Researcher: The target is a zinc-finger domain-containing protein from Streptomyces.

Target sequence: MPCTRYRTAITAHIEGDPLPQGVTEEELVTHLTACPDCTRWSKRLRALREATDDLLRRRRSGAPAKPV

Starting minibinder: SDEEEEFKDAVTSYGTLVKSVKKFIDEIGPEPAEKVKKFISEHNPEKIKKAGESMTSEEKKEEAKKIMEALEKLQDLVMEVVKKLEEEE

In silico complex, binder last:
Amino acid sequence: MPCTRYRTAITAHIEGDPLPQGVTEEELVTHLTACPDCTRWSKRLRALREATDDLLRRRRSGAPAKPV
Amino acid sequence: SDEEEEFKDAVTSYGTLVKSVKKFIDEIGPEPAEKVKKFISEHNPEKIKKAGESMTSEEKKEEAKKIMEALEKLQDLVMEVVKKLEEEE
Repeated sequence: MPCTRYRTAITAHIEGDPLPQGVTEEELVTHLTACPDCTRWSKRLRALREATDDLLRRRRSGAPAKPV
Repeated sequence: SDEEEEFKDAVTSYGTLVKSVKKFIDEIGPEPAEKVKKFISEHNPEKIKKAGESMTSEEKKEEAKKIMEALEKLQDLVMEVVKKLEEEE
């Protein structure tokens, strides 16, 4: 089971890119159910994406004025 | 081959993250992300892809592992930047 292929698919999915050739969303979900390492890897990548998105959103939506 | 596809998958995954990280750096500015920028220049996905054109199957298999390790390191560096900026804001 090539975990790298599924991790590539996870990365593409989180970024909104097309899934790699030969990987469907159903296959990806099945693999994540069966592979704790890939599940942990996916959770980690999603946490990073959410953290960067949250930071940028706060800066755009009226971050406190800096006392400069 | 399986090793070639694994290498291509690793390069694609890393390159996708690098593109996303570069957009993030553009938004926050280069100063907070100096370590991240240095890491990306030292592990440039386009140069890695070109280097792979001359690799054997065994070299590609080993390089794919290194690329995925580099991807995880890049995630750690970016998270450090986010945490520092959140504390300053």

Modeller: All structures and binding effects here come from computational prediction, not measurement.

Researcher: The first round is S13D, in the binder's helix 1, where serine only grazes target R7, T8 and T11. What happens?

Modeller: Predicted binding is essentially unchanged, so the starting design remains the baseline. D13 hydrogen-bonds to target T8 and rests against W41, but binder D9 and T12 lose contacts with T8. Gains and losses may cancel.

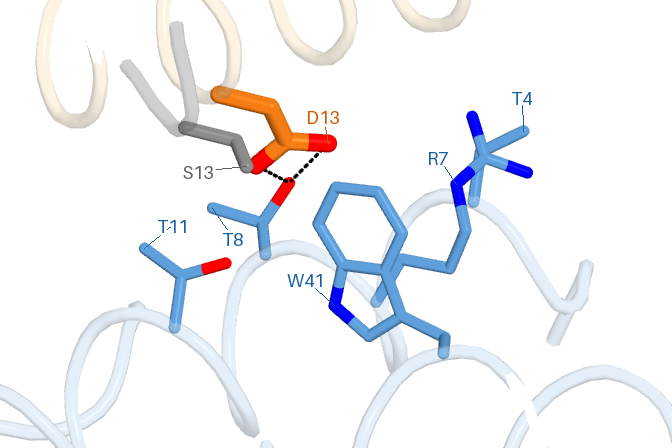
S13D near target T8, T11 and W41, with the old side chain gray, the new one orange and target residues blue. Dashes in these pictures mark polar contacts in a single prediction; the text counts only contacts that most of the models share.

Researcher: What about Q75I in helix 4? The glutamine hydrogen-bonds to target R44 and lies against R44 and L48.

Modeller: It is predicted to be neutral and is not kept. Isoleucine meets target L45 and L48, plausibly trading a hydrogen bond for comparable hydrophobic packing.

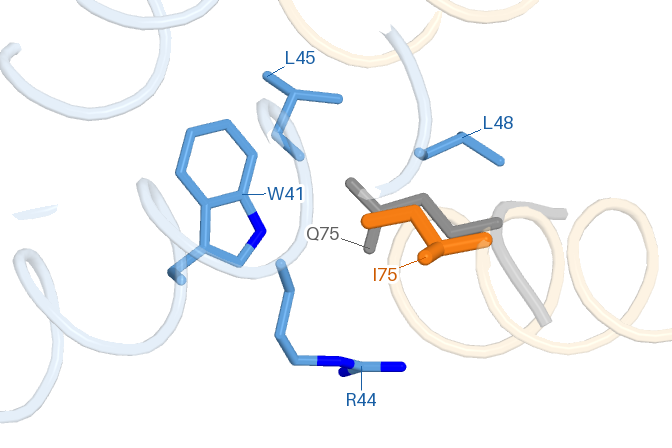
Q75I beside target R44, L45 and L48.

Researcher: Suppose both are combined with V78T, where the helix 4 valine touches target L48?

Modeller: The trio is predicted to improve binding and becomes the baseline. D13 hydrogen-bonds to target T11, I75 covers W41, L45 and L48, and T78 still touches L48. Binder E72 gains salt bridges to target R7 and R44. The helices may settle better together, but V78T has no separate test, so no single change earns the credit.

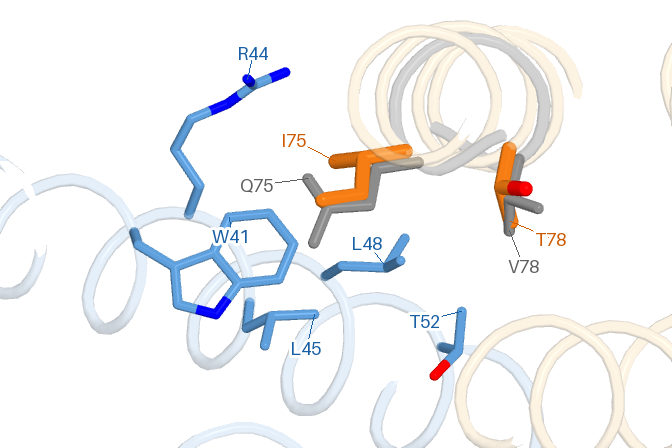
Q75I and V78T facing target W41, L45 and L48.

Researcher: Next come E27M, M79I and E89F. E27 touches target L56, M79 contacts A47, L48 and A51, and E89, at the binder's tail, pairs with R58.

Modeller: The set is predicted to impair binding severely and is dropped. No reliable complex emerges, leaving no contacts to interpret. Removing two acids near an arginine-rich surface could hurt, as could replacing flexible methionine with a branched residue.

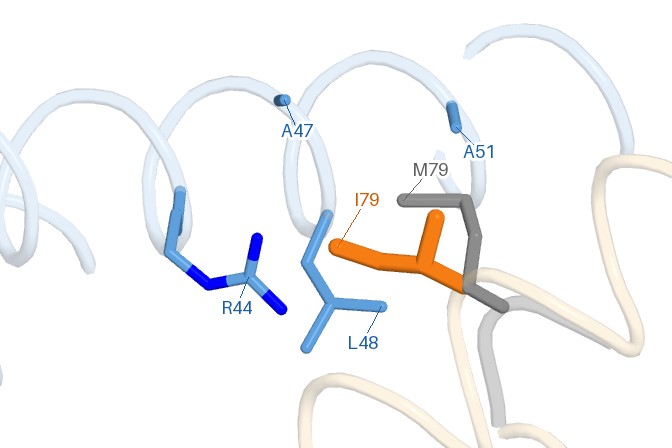
M79I near target A47, L48 and A51.

Researcher: And E72L? That helix 4 glutamate bridges to target R7 and R44 and leans on W41.

Modeller: It is predicted to be tolerated, without displacing the baseline. Leucine lies against target W41 and R44, and binder M68 picks up W41, so packing may offset the lost salt bridges.

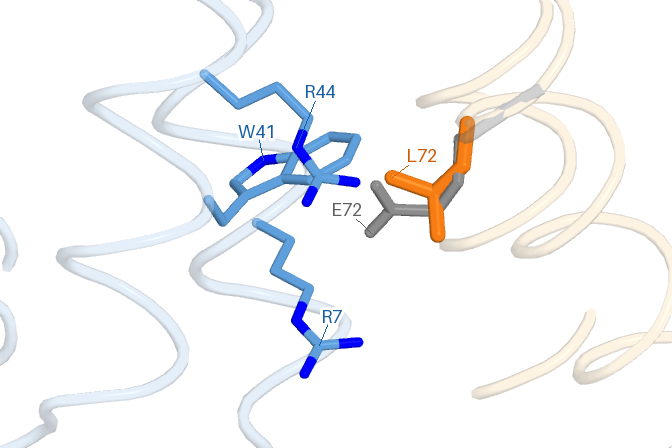
E72L among target R7, W41 and R44.

Researcher: How about D13T, E72D and E86A? D13 contacts target T8 and T11, E72 has those same partners, R7, W41 and R44, and E86 in helix 4 pairs with R58.

Modeller: Predicted binding holds level, and the baseline stands. T13 hydrogen-bonds to target T8 and touches T11 and W41. The shorter D72 loses R7 but keeps R44 and hydrogen-bonds to W41, while A86 gives up R58. The new bonds perhaps compensate.

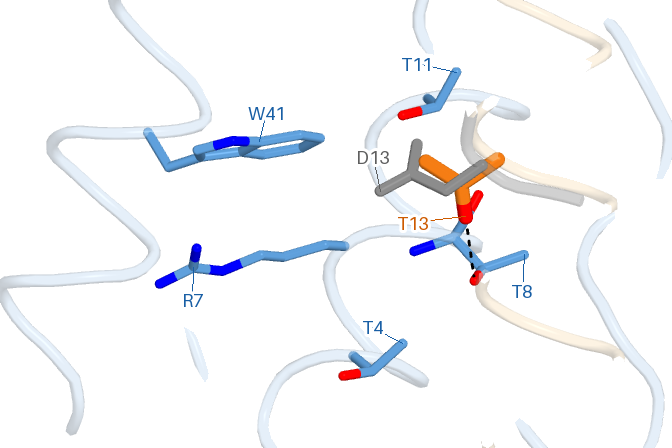
D13T near target T8, T11 and W41.

Researcher: Now E5R, D13K and L17Y, all in helix 1. E5 forms a salt bridge with target R5, D13 contacts T8 and T11, and L17 skims T11, L45 and L48.

Modeller: These are predicted to be very damaging and are discarded. The binder has no credible placement. Two acids become bases near target arginines, which suggests repulsion, though the bulky tyrosine could also crowd the interface.

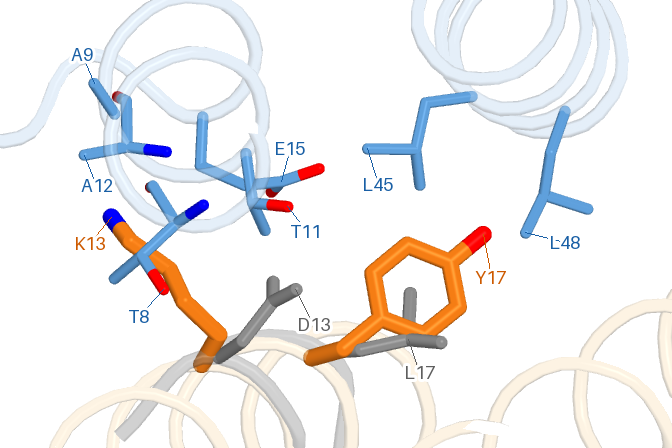
D13K and L17Y, laid onto the earlier design's pose, near target T8, T11, L45 and L48.

Researcher: What if D13T and E72D, at the sites facing target T8 and R44, come with E89S, replacing the tail's partner for R58?

Modeller: The design is predicted to bind about as tightly, so the baseline stays. T13 and D72 behave much as before, and S89 merely brushes target A65 and K66. Binder E86 remains available to R58, which may make either acid dispensable.

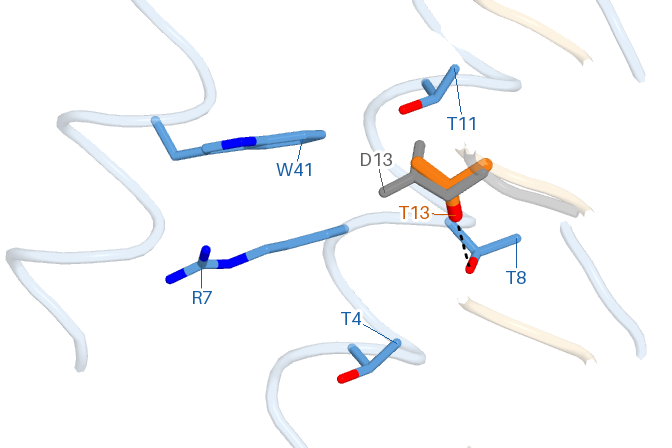
D13T beside target R7, T8, T11 and W41.

Researcher: What does E6D do, where the helix 1 glutamate rests on target T4?

Modeller: It is predicted to make little difference and is not adopted. The shorter acid hardly reaches target T4, suggesting that contact contributes little.

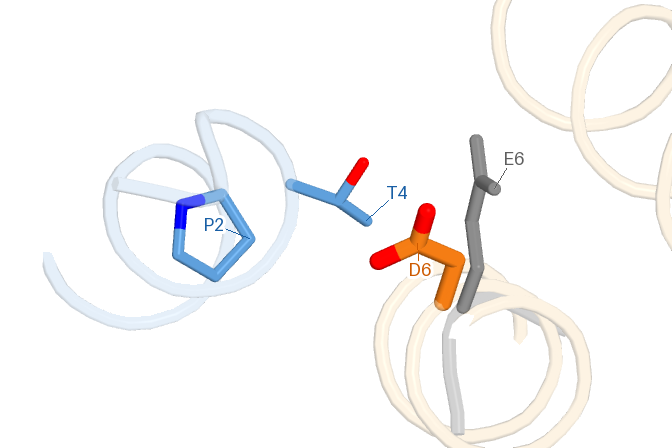
E6D near target P2 and T4.

Researcher: Take D13M, E72D and I75Q together. D13 bonds to target T11, E72 to R7 and R44, and I75 covers W41, L45 and L48.

Modeller: The predicted effect is neutral, leaving the baseline in place. M13 spreads over target R7, T8, T11 and W41, D72 retains R44, and Q75 lies along R44, L45 and L48. Position 13 apparently can use packing in place of a hydrogen bond.

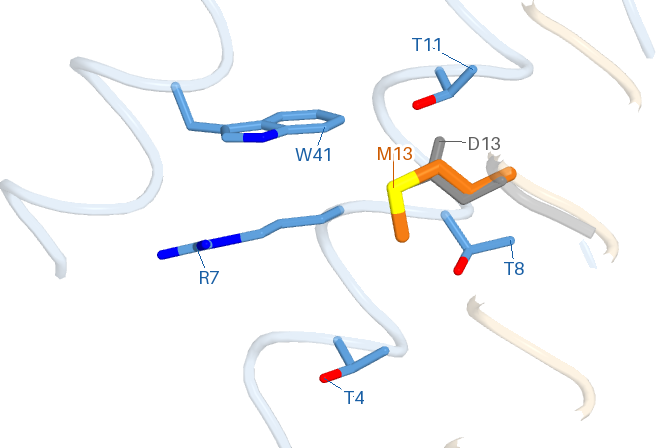
D13M among target R7, T8, T11 and W41.

Researcher: And I75S alone, at that patch of target W41, L45 and L48?

Modeller: It is predicted to be tolerated but is not carried forward. Serine scarcely reaches target W41 and L48. The contacts do not explain why losing that packing costs so little.

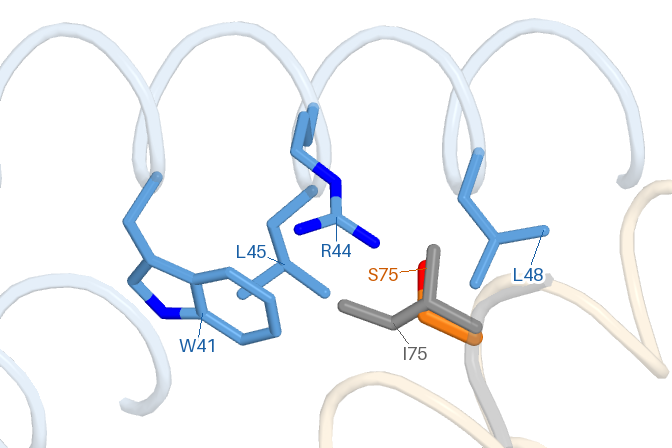
I75S facing target W41, L45 and L48.

Researcher: Then M68Q, in helix 4. In the baseline, methionine only grazes target T4 and R7.

Modeller: This design is predicted to bind more tightly and becomes the baseline. Q68 hydrogen-bonds to target R7. An amide can accept a bond from arginine, so it probably suits this polar edge better than a loosely placed methionine.

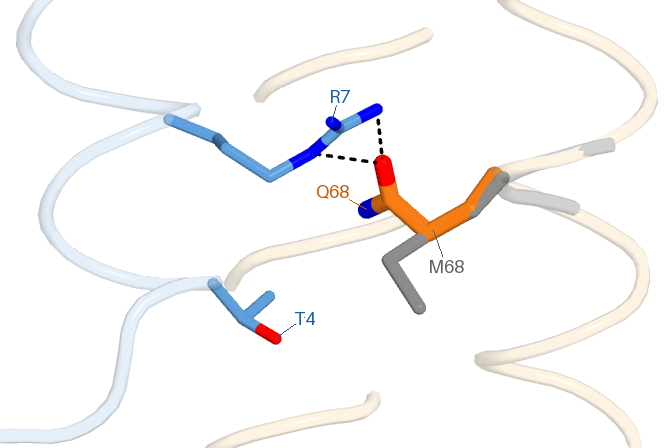
M68Q beside target T4 and R7.

Researcher: What about D9T, L17F and E27R in helix 1? D9 touches target T4, bridges to R5 and makes a backbone hydrogen bond with T8. L17 skims T11, L45 and L48, and E27 touches L56.

Modeller: They are predicted to weaken binding greatly and are set aside. F17 meets target L45 and L48 and R27 still touches L56, but T9 contacts only T4 and R7. Binder E5 also loses its bridge to target R5. Losing both bridges is a plausible cause, though added bulk or positive charge may contribute.

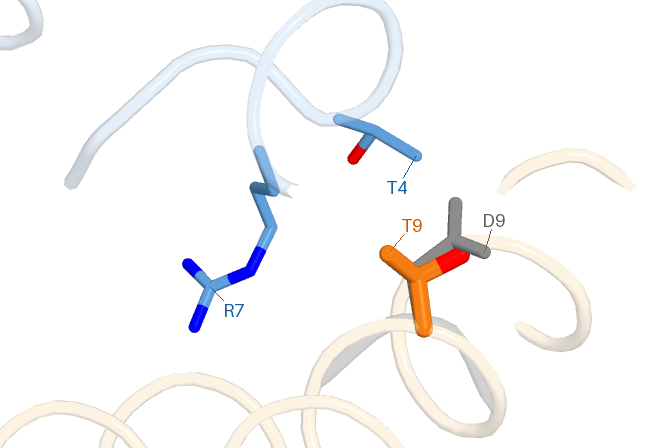
D9T near target T4 and R7, with the old binder laid onto the new pose.

Researcher: How does V82A fare? This helix 4 valine sits against target A51, T52 and L55.

Modeller: It is predicted to impair binding, so valine stays. Alanine barely reaches target A51 and L55 and loses T52, probably leaving this largely hydrophobic patch underfilled.

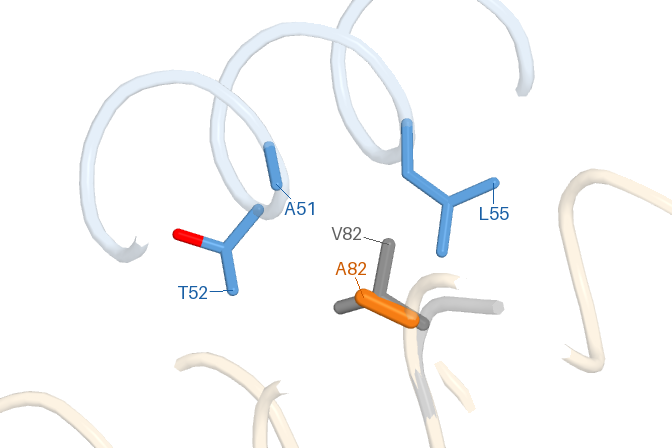
V82A facing target A51, T52 and L55.

Researcher: Consider E3P in helix 1, N44S in a loop and E87A in helix 4. None of these binder residues has a consistent target contact.

Modeller: Together they are predicted to be advantageous and form the new baseline. All still lack steady contact, while binder Q68 gains packing against target R7 and binder E6 leaves T4. That hardly explains the gain, which may reflect the binder's own conformation.

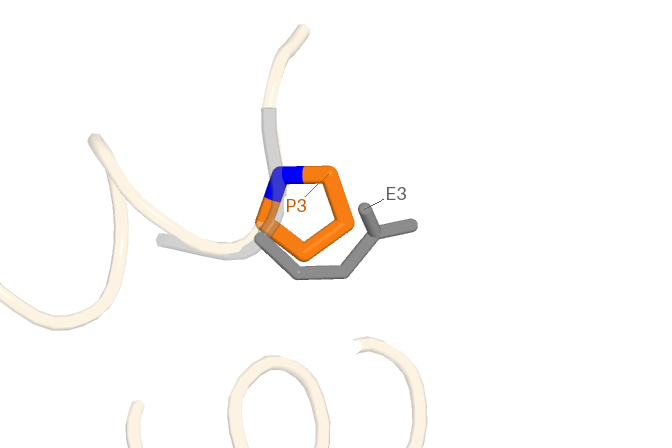
E3P, with no target residue close enough to be drawn.

Researcher: What of E6D, I28V and L71H? In helix 1, E6 now touches target P2 and I28 brushes L56 and R59. In helix 4, L71 rests on W41.

Modeller: The variant is predicted to bind far more weakly and is dropped. D6 grazes target T4, V28 meets R59 and H71 still touches W41, but binder E5 and D9 both lose their bridges to target R5. E6D alone was tolerated earlier, so a polar histidine against the tryptophan is one suspect, though it is not isolated.

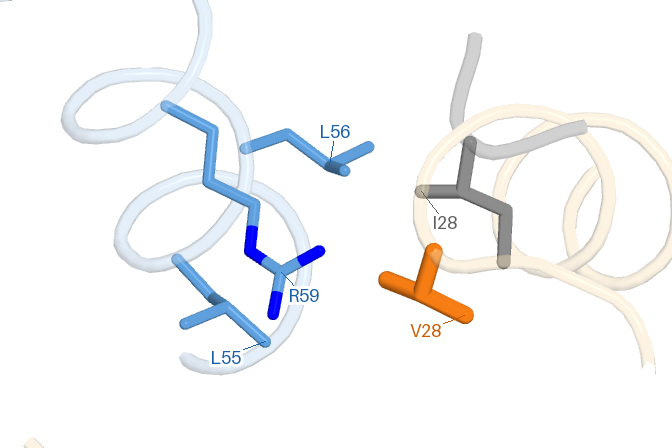
I28V near target L55, L56 and R59.

Researcher: And S1Q, A10D and Q68E? S1, at the binder's tip, touches target P2, A10 in helix 1 grazes T4 and T8, and Q68 bonds to R7.

Modeller: These are predicted to impair binding and are not kept. Q1 still touches target P2, and D10 and E68 both bridge to R7, while binder E72 loses W41. Acids crowding one arginine may repel each other or be costly to shed water from.

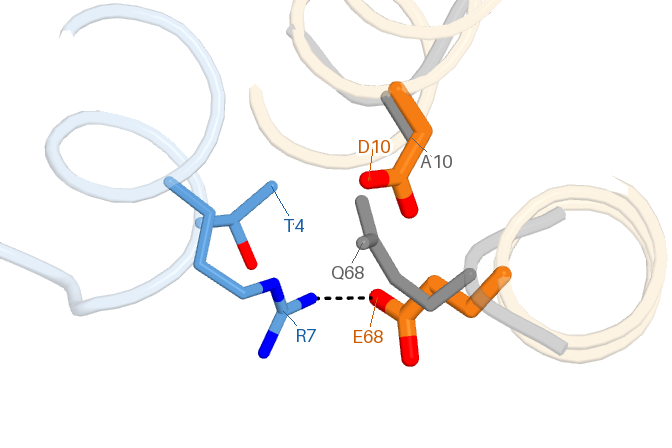
Q68E and A10D near target T4 and R7.

Researcher: Which design comes out best overall?

Modeller: The one carrying E3P, S13D, N44S, M68Q, Q75I, V78T and E87A. It has a confidently modelled interface and is predicted to bind far more tightly than the start.

Final sequence: SDPEEEFKDAVTDYGTLVKSVKKFIDEIGPEPAEKVKKFISEHSPEKIKKAGESMTSEEKKEEAKKIQEALEKLIDLTMEVVKKLEAEE

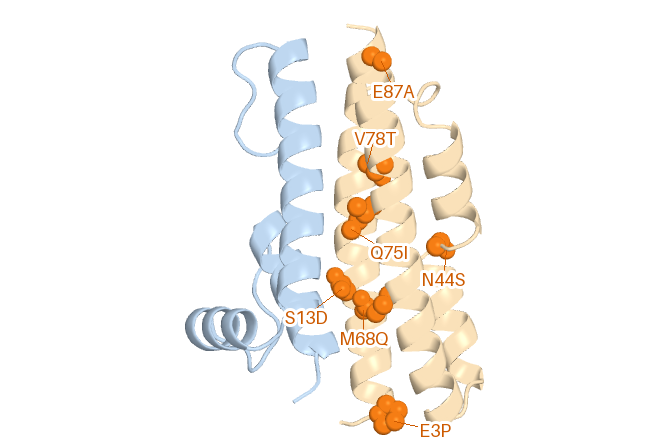
The final complex, with the target pale blue, the binder pale orange and side chains that differ from the start as orange spheres.

Researcher: So what does this target want from a binder?

Modeller: The predictions favor two helices laid along its hydrophobic surface, with polar partners for the surrounding arginines. Binder L71, M79, V82 and F24 cover target W41, L48, A51, T52 and L55, and position 82 wants more bulk than alanine. Acids at binder 5 and 9 pair with target R5, and glutamine at 68 suits R7. Binder S20 hydrogen-bonds to target E15 and R49, and D76 pairs with R44, though neither is varied. Binder positions 13, 72 and 75 accept both polar and nonpolar side chains.

The predictions argue against shrinking binder V82. More tentatively, since the evidence comes from combined changes, they disfavor losing the bridges to target R5 or crowding acids around R7, and putting positive charge on the binder's helix 1 face, aromatic bulk at 17 or histidine at 71.